Biochemist: Which surface does this nanobody cover on its target, a NUDIX domain-containing protein from Streptomyces?

The target sequence is MRAPGHPLTAALLLRDTAGRVLLLHPRDRTYWQLPGGLVEANESPRAAARREAREETGLDIEPGPLHVVEWVPARTAGRRGRLAFVFTAPTLTAGQIAGIRLQPEEIDAYQLVPPSRAHVLLHPRIAARLRRGPYYREAPFPERTHS

The starting nanobody is QVQLQESGGGLVMTGGSLRLSCAVSGRTSGLLSVAWFRQAPGKEREFVSGMNWLNDRTYSADSVKDRFTISRDKTKNTVYLQMNSLKPEDTAVYYCAAGDGYTPNEDRVEELMDYWGQGTQVTVSS

Computed backbone of the complex, before any changes:
Amino acid sequence: MRAPGHPLTAALLLRDTAGRVLLLHPRDRTYWQLPGGLVEANESPRAAARREAREETGLDIEPGPLHVVEWVPARTAGRRGRLAFVFTAPTLTAGQIAGIRLQPEEIDAYQLVPPSRAHVLLHPRIAARLRRGPYYREAPFPERTHS
Amino acid sequence: QVQLQESGGGLVMTGGSLRLSCAVSGRTSGLLSVAWFRQAPGKEREFVSGMNWLNDRTYSADSVKDRFTISRDKTKNTVYLQMNSLKPEDTAVYYCAAGDGYTPNEDRVEELMDYWGQGTQVTVSS
């Protein structure tokens, strides 16, 4: 009997020397995002965060300690809940920032913003992950929409 | 806080050239981009040309890319817009803007601009 499986996501919390957070804008989306994405088969969340940041920004960043892991319940019937990992990282240098090369088919902009702006630009569920707190957290169930 | 001051606008004949300047001062260490915009009477403001502040890569709107060139003098902290082969449709107020983000997508550049100059008038006559 095999155990049920859940999707995993992994992201990097990248900061400059002023404490600003690197955000990426996915093409054709409203919200900004942290560098990151889905964890692939036989890939650790740490390895996925490193791979996604390289693909999206051209930067090869060794992830630091875990910032948070969050259980995210399924929004619709037939879908699975997931775990979302956010790792810290060493402070970005000016040379690394100058060397950012976006993946133009997927990412159309980047910016470095104070944490207070990051909380507004990110989806609220993602923004909540940036706050200090326990390593393990659970996202609330989504509210039903009215039609 | 970043301050921007444009200069170099004026009256020029069709086919002529003009160079606009944008003096950039204040806390420039946080900037990621600088760009020129223009607004003709009765029209929406539109992107003209932009530059990544950290690596100096440039991009321009398709309508001007073979005639206008953005550049920078790092010693004076000044950004330029060289405008050649000017046409009456280039008549507008030209604005310099700067921000803490970067995009090569001309449709989204304005969203990333946090600081704006007062503008300088360029008038191209027949």

Structural biologist: It covers an exposed strand, target Asp108 to Leu112, along with nearby Arg20, Trp32 and a helix bearing Ile97 and Ala98. CDR3 pairs with the strand, CDR2 reaches the helix, and CDR1 lies by target Arg20. Numbering is sequential along each chain, without an antibody scheme. All structures and binding outcomes here are computed, with no experiment behind them.

Biochemist: What does Gly30→Gln + Gly101→Ser do to the binder?

Structural biologist: Predicted affinity decreases, so the starting design remains the baseline. Ser101 in CDR3 gains a hydrogen bond to target Gln111, but backbone bonds from binder position 30 to target Arg20 and from binder Asp100 to target Leu112 disappear, along with some hydrophobic contact. Replacing the glycines may shift the loops.

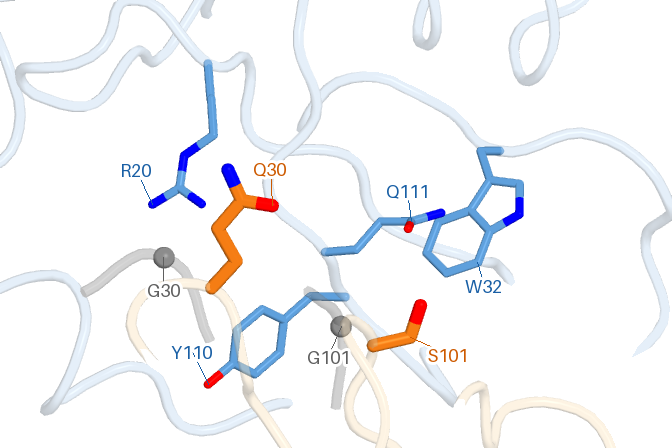
Gly30→Gln + Gly101→Ser, with old side chains gray, new ones orange, and target Arg20, Trp32, Tyr110 and Gln111 blue. These views use one predicted model apiece and draw its polar contacts as dashes; the text goes by what most predictions agree on, which may be fewer bonds.

Biochemist: And Gly30→Tyr + Leu32→Met, both in CDR1?

Structural biologist: That variant is a much poorer predicted binder. Tyr30 rests against target Ala18 and Arg20, while Met32 gives up leucine's contacts with target Tyr110 and Gln111 and reaches Ile97. Losing that hold on the strand may be costly, though neither edit is isolated.

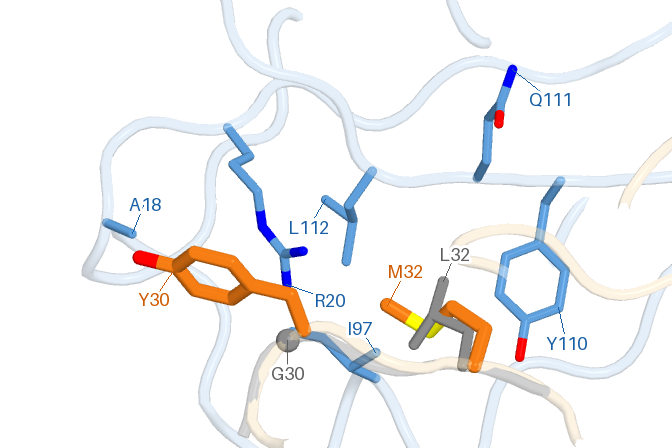
Gly30→Tyr + Leu32→Met beside target Ala18, Arg20, Ile97 and Tyr110 to Leu112.

Biochemist: What about Asp100→Ser in CDR3?

Structural biologist: Computed binding goes up, and this becomes the baseline. Serine keeps the backbone pairing with target Leu112 and adds a side-chain hydrogen bond to that residue's backbone. A small hydroxyl probably suits the strand edge better than a carboxylate.

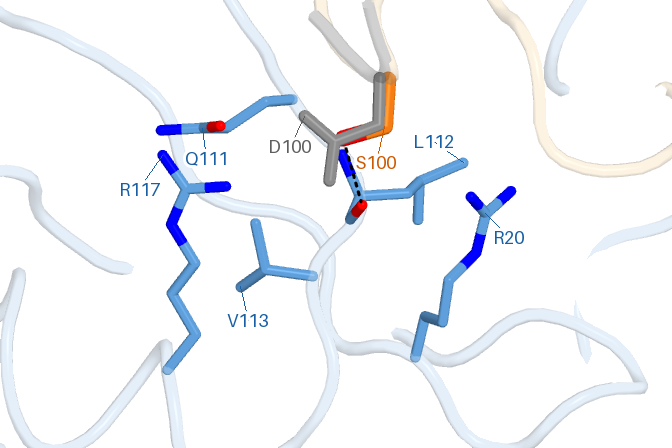
Asp100→Ser among target Arg20, Gln111, Leu112, Val113 and Arg117.

Biochemist: How does Ser29→Asp fare?

Structural biologist: Predicted affinity is essentially unchanged, and the edit is not kept. Neither residue at this CDR1 position makes lasting contact with the target.

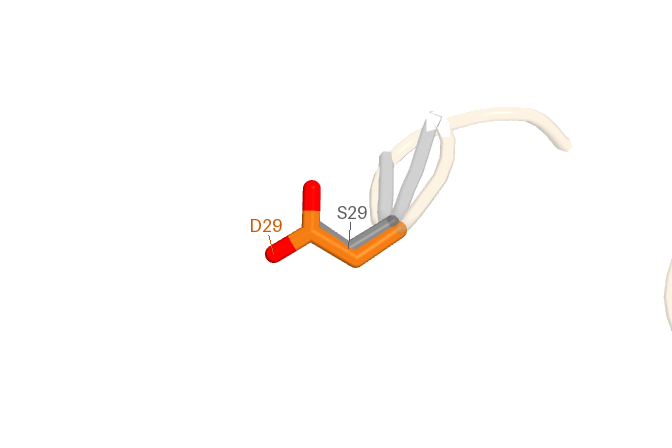
Ser29→Asp, with no target residue near enough to draw.

Biochemist: And Asn52→Val + Ser100→Gly?

Structural biologist: Computed binding goes down sharply. Valine in CDR2 cannot make asparagine's hydrogen bond to target Tyr110, and glycine retains the backbone pairing with target Leu112 but lacks serine's hydroxyl bond. Either loss could matter.

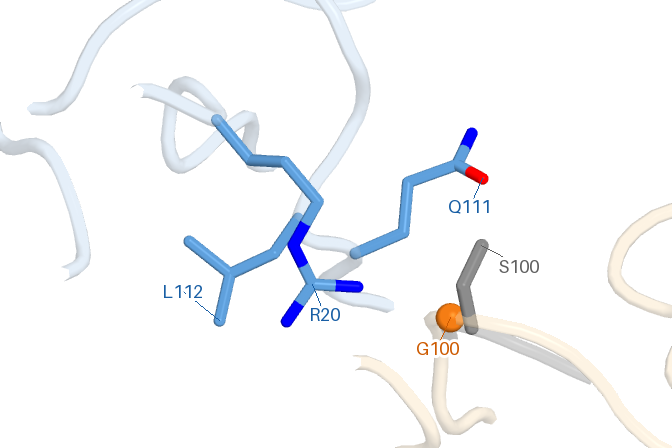
Ser100→Gly beside target Arg20, Gln111 and Leu112.

Biochemist: What happens with Gly30→Leu + Arg57→Asn?

Structural biologist: It is predicted to bind more tightly, and both edits join the baseline. Leu30 keeps the backbone bond to target Arg20 and lays its side chain against that residue. In CDR2, Arg57 sits near the similarly positive target Arg101, whereas Asn57 makes no persistent contact. Added packing, relieved repulsion or both may be responsible.

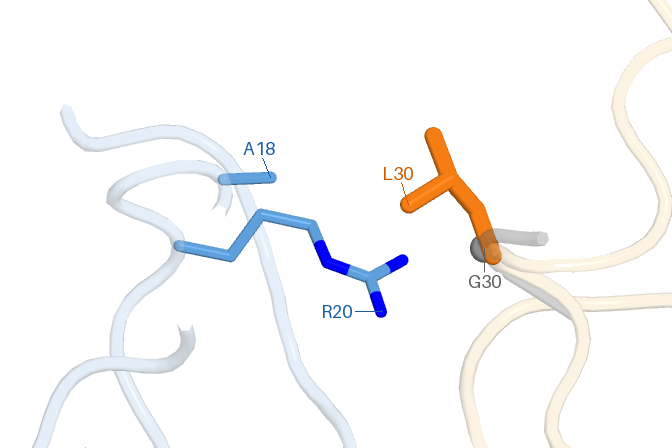
Gly30→Leu next to target Ala18 and Arg20.

Biochemist: What of Leu30→Ile + Leu32→Phe?

Structural biologist: Predicted affinity decreases greatly. The baseline leucines touch target Arg20, Tyr110 and Leu112, but this variant cannot be placed reliably, so there are no new contacts to explain the drop.

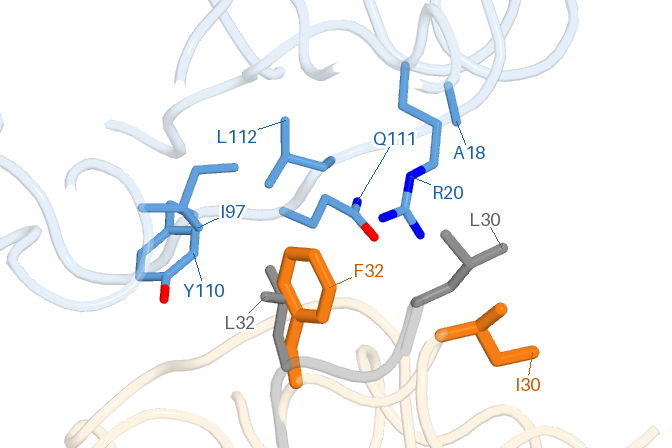
Leu30→Ile + Leu32→Phe with target Arg20, Ile97 and Tyr110 to Leu112.

Biochemist: And Thr103→His in CDR3?

Structural biologist: This is a far poorer predicted binder. Histidine preserves threonine's bond to the backbone of target Asp108 and its contact with Ala109. However, it also presses against Asp108, whose salt bridge to binder Arg108 is lost. The ring may crowd this corner.

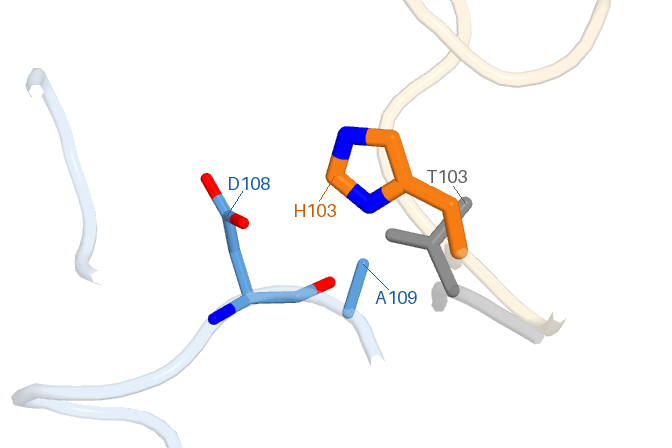
Thr103→His beside target Asp108 and Ala109.

Biochemist: How about Gly101→Arg + Tyr102→Leu?

Structural biologist: It is predicted to bind much more weakly. In the baseline, Gly101 grazes the target strand, while Tyr102 pairs backbones with target Tyr110 and leans against it. The variant has no trustworthy placement, so disrupted strand pairing is only a guess.

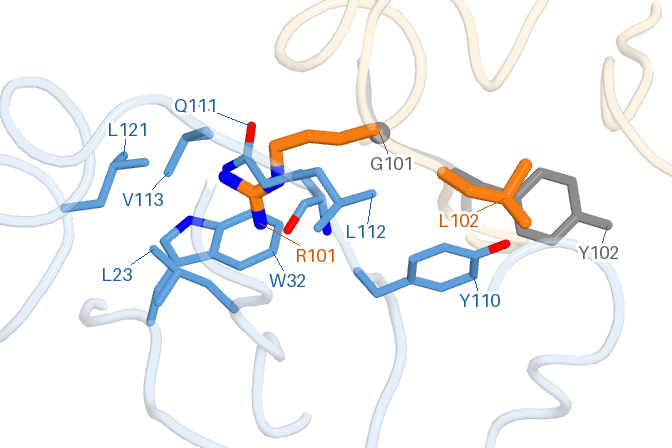
Gly101→Arg + Tyr102→Leu laid onto the baseline's pose, near target Trp32 and Tyr110 to Val113.

Biochemist: What does Thr103→Phe do?

Structural biologist: Computed binding goes down steeply. Phenylalanine touches target Asp108 and Ala109 but loses threonine's hydrogen bond, and binder Arg108 lets go of target His25 and Asp108. As with histidine, a ring seems to disturb its neighbours.

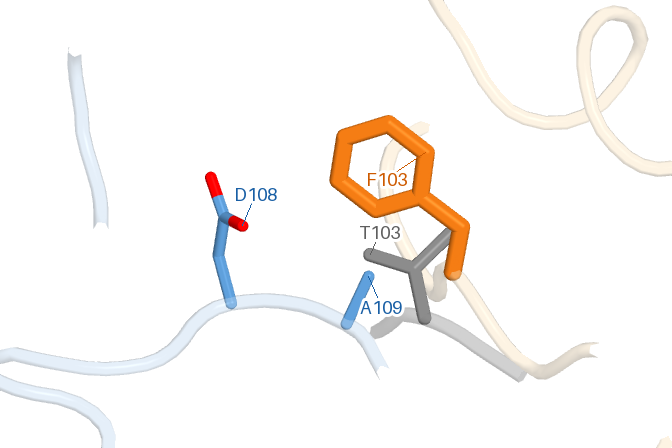
Thr103→Phe beside target Asp108 and Ala109.

Biochemist: And Leu30→Ser + Thr103→Asn?

Structural biologist: Predicted affinity decreases markedly. Ser30 retains the backbone bond to target Arg20 without leucine's packing. Asn103 still touches target Ala109 but misses the bond to Asp108's backbone. Polarity alone may not replace threonine, although the accompanying edit clouds that reading.

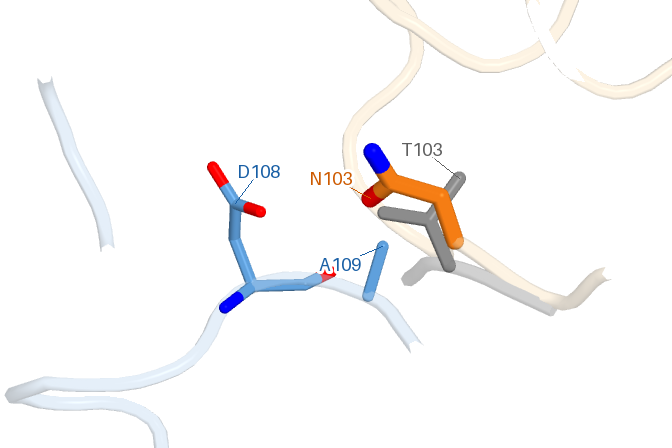
Thr103→Asn with target Asp108 and Ala109.

Biochemist: What about Ser100→Asn + Asn105→Trp, both in CDR3?

Structural biologist: The variant is a poorer predicted binder. Trp105 settles against target Arg27 and Asp108, which Asn105 only brushes. Yet Asn100 lacks serine's side-chain bond to target Leu112, and binder Arg108 loses its hydrogen bond to target His25. The new packing apparently fails to compensate.

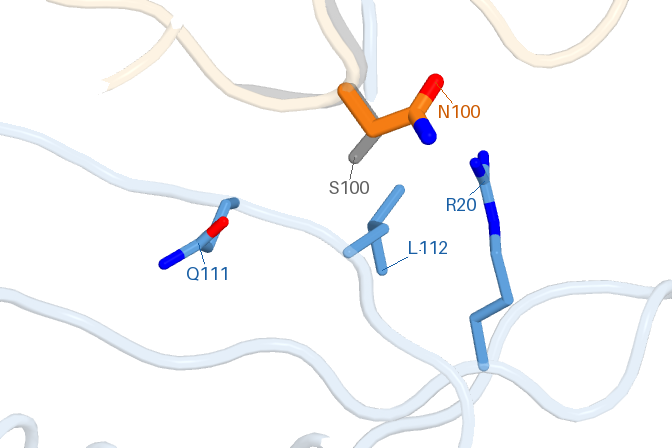
Ser100→Asn near target Arg20, Gln111 and Leu112.

Biochemist: How does Pro104→Arg + Arg108→Lys fare in the same loop?

Structural biologist: Predicted affinity increases, making this the baseline. Arg104, like the proline, hardly meets the target. Lys108 lies against target His25 and Asp108, without arginine's hydrogen bond and salt bridge. These contacts do not explain the gain.

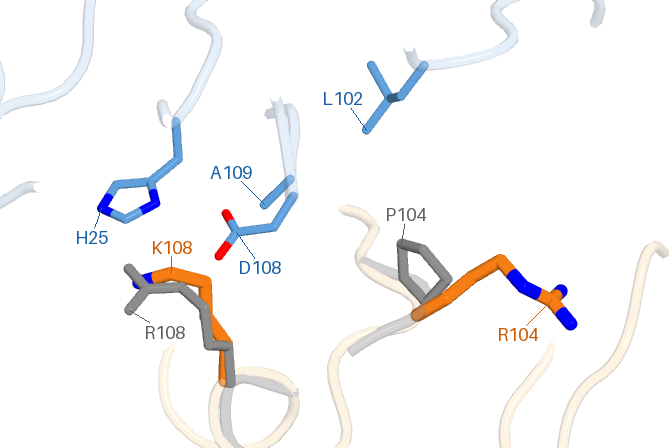
Pro104→Arg + Arg108→Lys among target His25, Leu102, Asp108 and Ala109.

Biochemist: And Leu30→Phe + Arg104→Ile?

Structural biologist: Computed binding goes down. Phe30 keeps leucine's contacts with target Arg20 and adds Ala18, Ile104 remains peripheral, and binder Asp114 gains a salt bridge to target Arg117. Nothing there accounts for the decline.

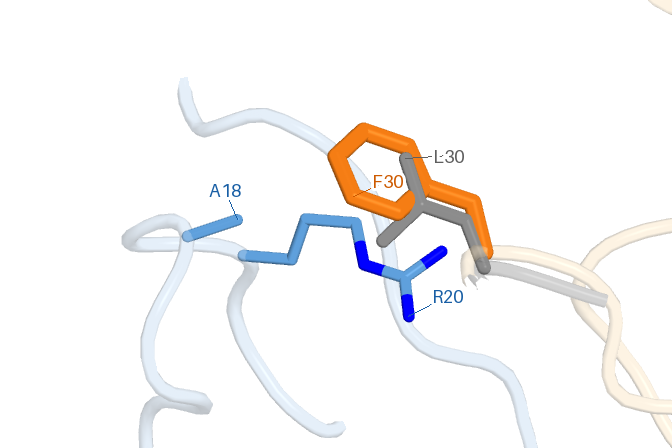
Leu30→Phe beside target Ala18 and Arg20.

Biochemist: What happens with Tyr102→Arg + Glu111→Leu in CDR3?

Structural biologist: It is predicted to bind more weakly. Arg102 maintains the pairing and packing with target Tyr110, but binder Asn52 loses its bond to that residue. Leu111 loses glutamate's faint contact with target Trp32, and binder Lys108 trades its packing for a salt bridge to target Asp108. The cost may lie in these indirect shifts.

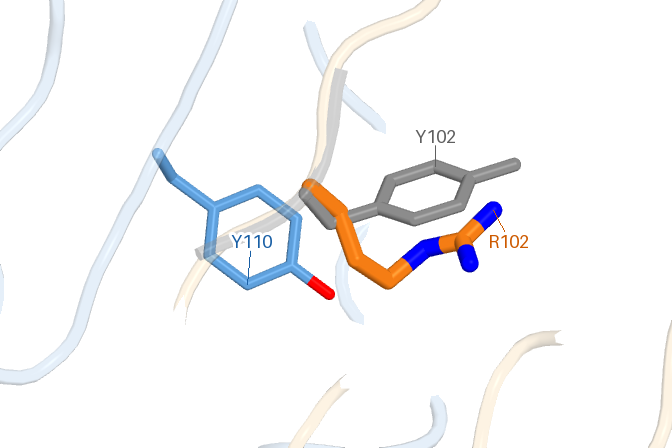
Tyr102→Arg next to target Tyr110.

Biochemist: And Tyr102→Gly + Glu111→Gln?

Structural biologist: Predicted affinity decreases. Gly102 keeps only the backbone pairing, and Gln111 has no stable contact. Target Tyr110 also loses binder Asn52 and Leu32, the latter now touching target Ile97. Both variants suggest that binder Tyr102 helps organise this cluster, though neither isolates it.

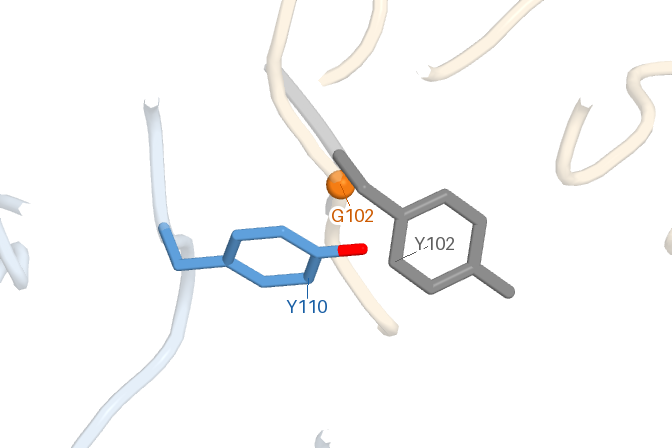
Tyr102→Gly next to target Tyr110.

Biochemist: What about Ser100→Asp + Lys108→Arg?

Structural biologist: Restoring these starting residues gives a poorer predicted binder. Asp100 forms a salt bridge with target Arg20, and Arg108 with target Asp108, but serine's side-chain bond to target Leu112 and lysine's packing against Asp108 go. Exposed salt bridges may repay little of the cost of shedding water.

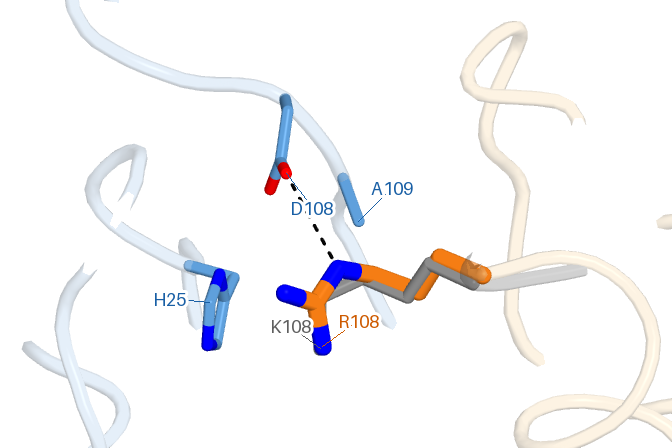
Lys108→Arg among target His25, Asp108 and Ala109.

Biochemist: How does Leu54→Tyr + Leu112→Ile fare?

Structural biologist: Computed binding goes down. In CDR2, Tyr54 keeps leucine's contacts with target Ile97 and Ala98 and adds Ala94. In CDR3, Ile112 still meets target Trp32 and adds Gln111. The contacts leave the cause unclear.

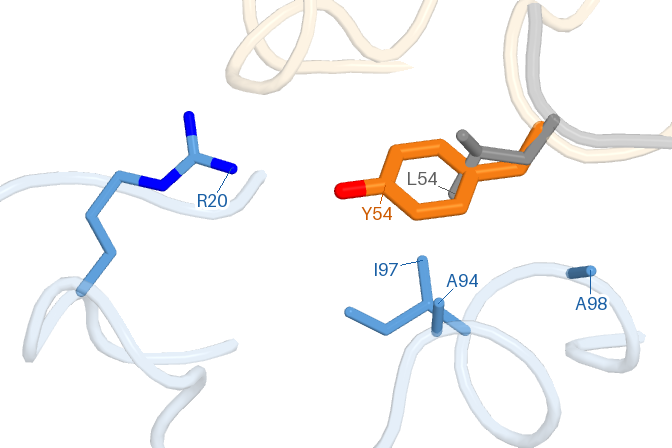
Leu54→Tyr with target Arg20, Ala94, Ile97 and Ala98.

Biochemist: Which design is best overall?

Structural biologist: The one carrying Gly30→Leu + Arg57→Asn + Asp100→Ser + Pro104→Arg + Arg108→Lys. It is a far better predicted binder than the start, with a confidently modelled interface.

Its sequence is QVQLQESGGGLVMTGGSLRLSCAVSGRTSLLLSVAWFRQAPGKEREFVSGMNWLNDNTYSADSVKDRFTISRDKTKNTVYLQMNSLKPEDTAVYYCAAGSGYTRNEDKVEELMDYWGQGTQVTVSS

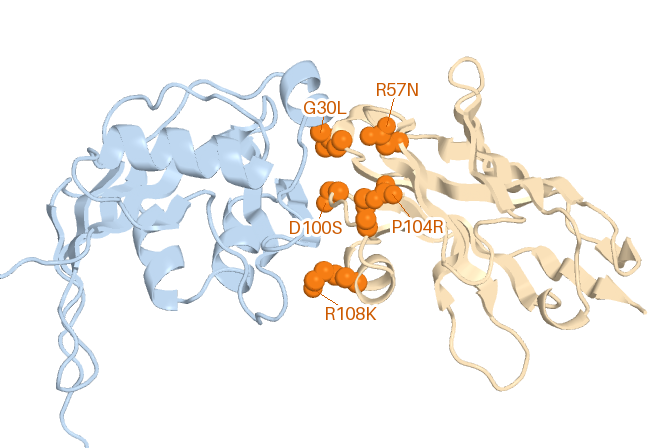
The final complex, with the target pale blue, the binder pale orange and side chains that differ from the start as orange spheres.

Biochemist: So what does this target want from a binder?

Structural biologist: The predictions favor a CDR3 whose backbone pairs with the target strand through binder positions 100 and 102. Single edits give the clearest support to small hydroxyl side chains, Ser100 and Thr103, bonding to the backbone of target Leu112 and Asp108 respectively.

Paired edits suggest the rest: binder Tyr102, Asn52 and Leu32 around target Tyr110, glycine at 101, and leucines at 30, 54 and 112 against target Arg20, the helix and Trp32. They also favor a neutral residue at binder position 57, and Lys108 together with Arg104.

The predictions argue against rings at binder position 103 and, less directly, against aromatics replacing the leucines at 30, 32 or 54. Extra packing or salt bridges should not come at the expense of hydrogen bonds to the target strand's backbone.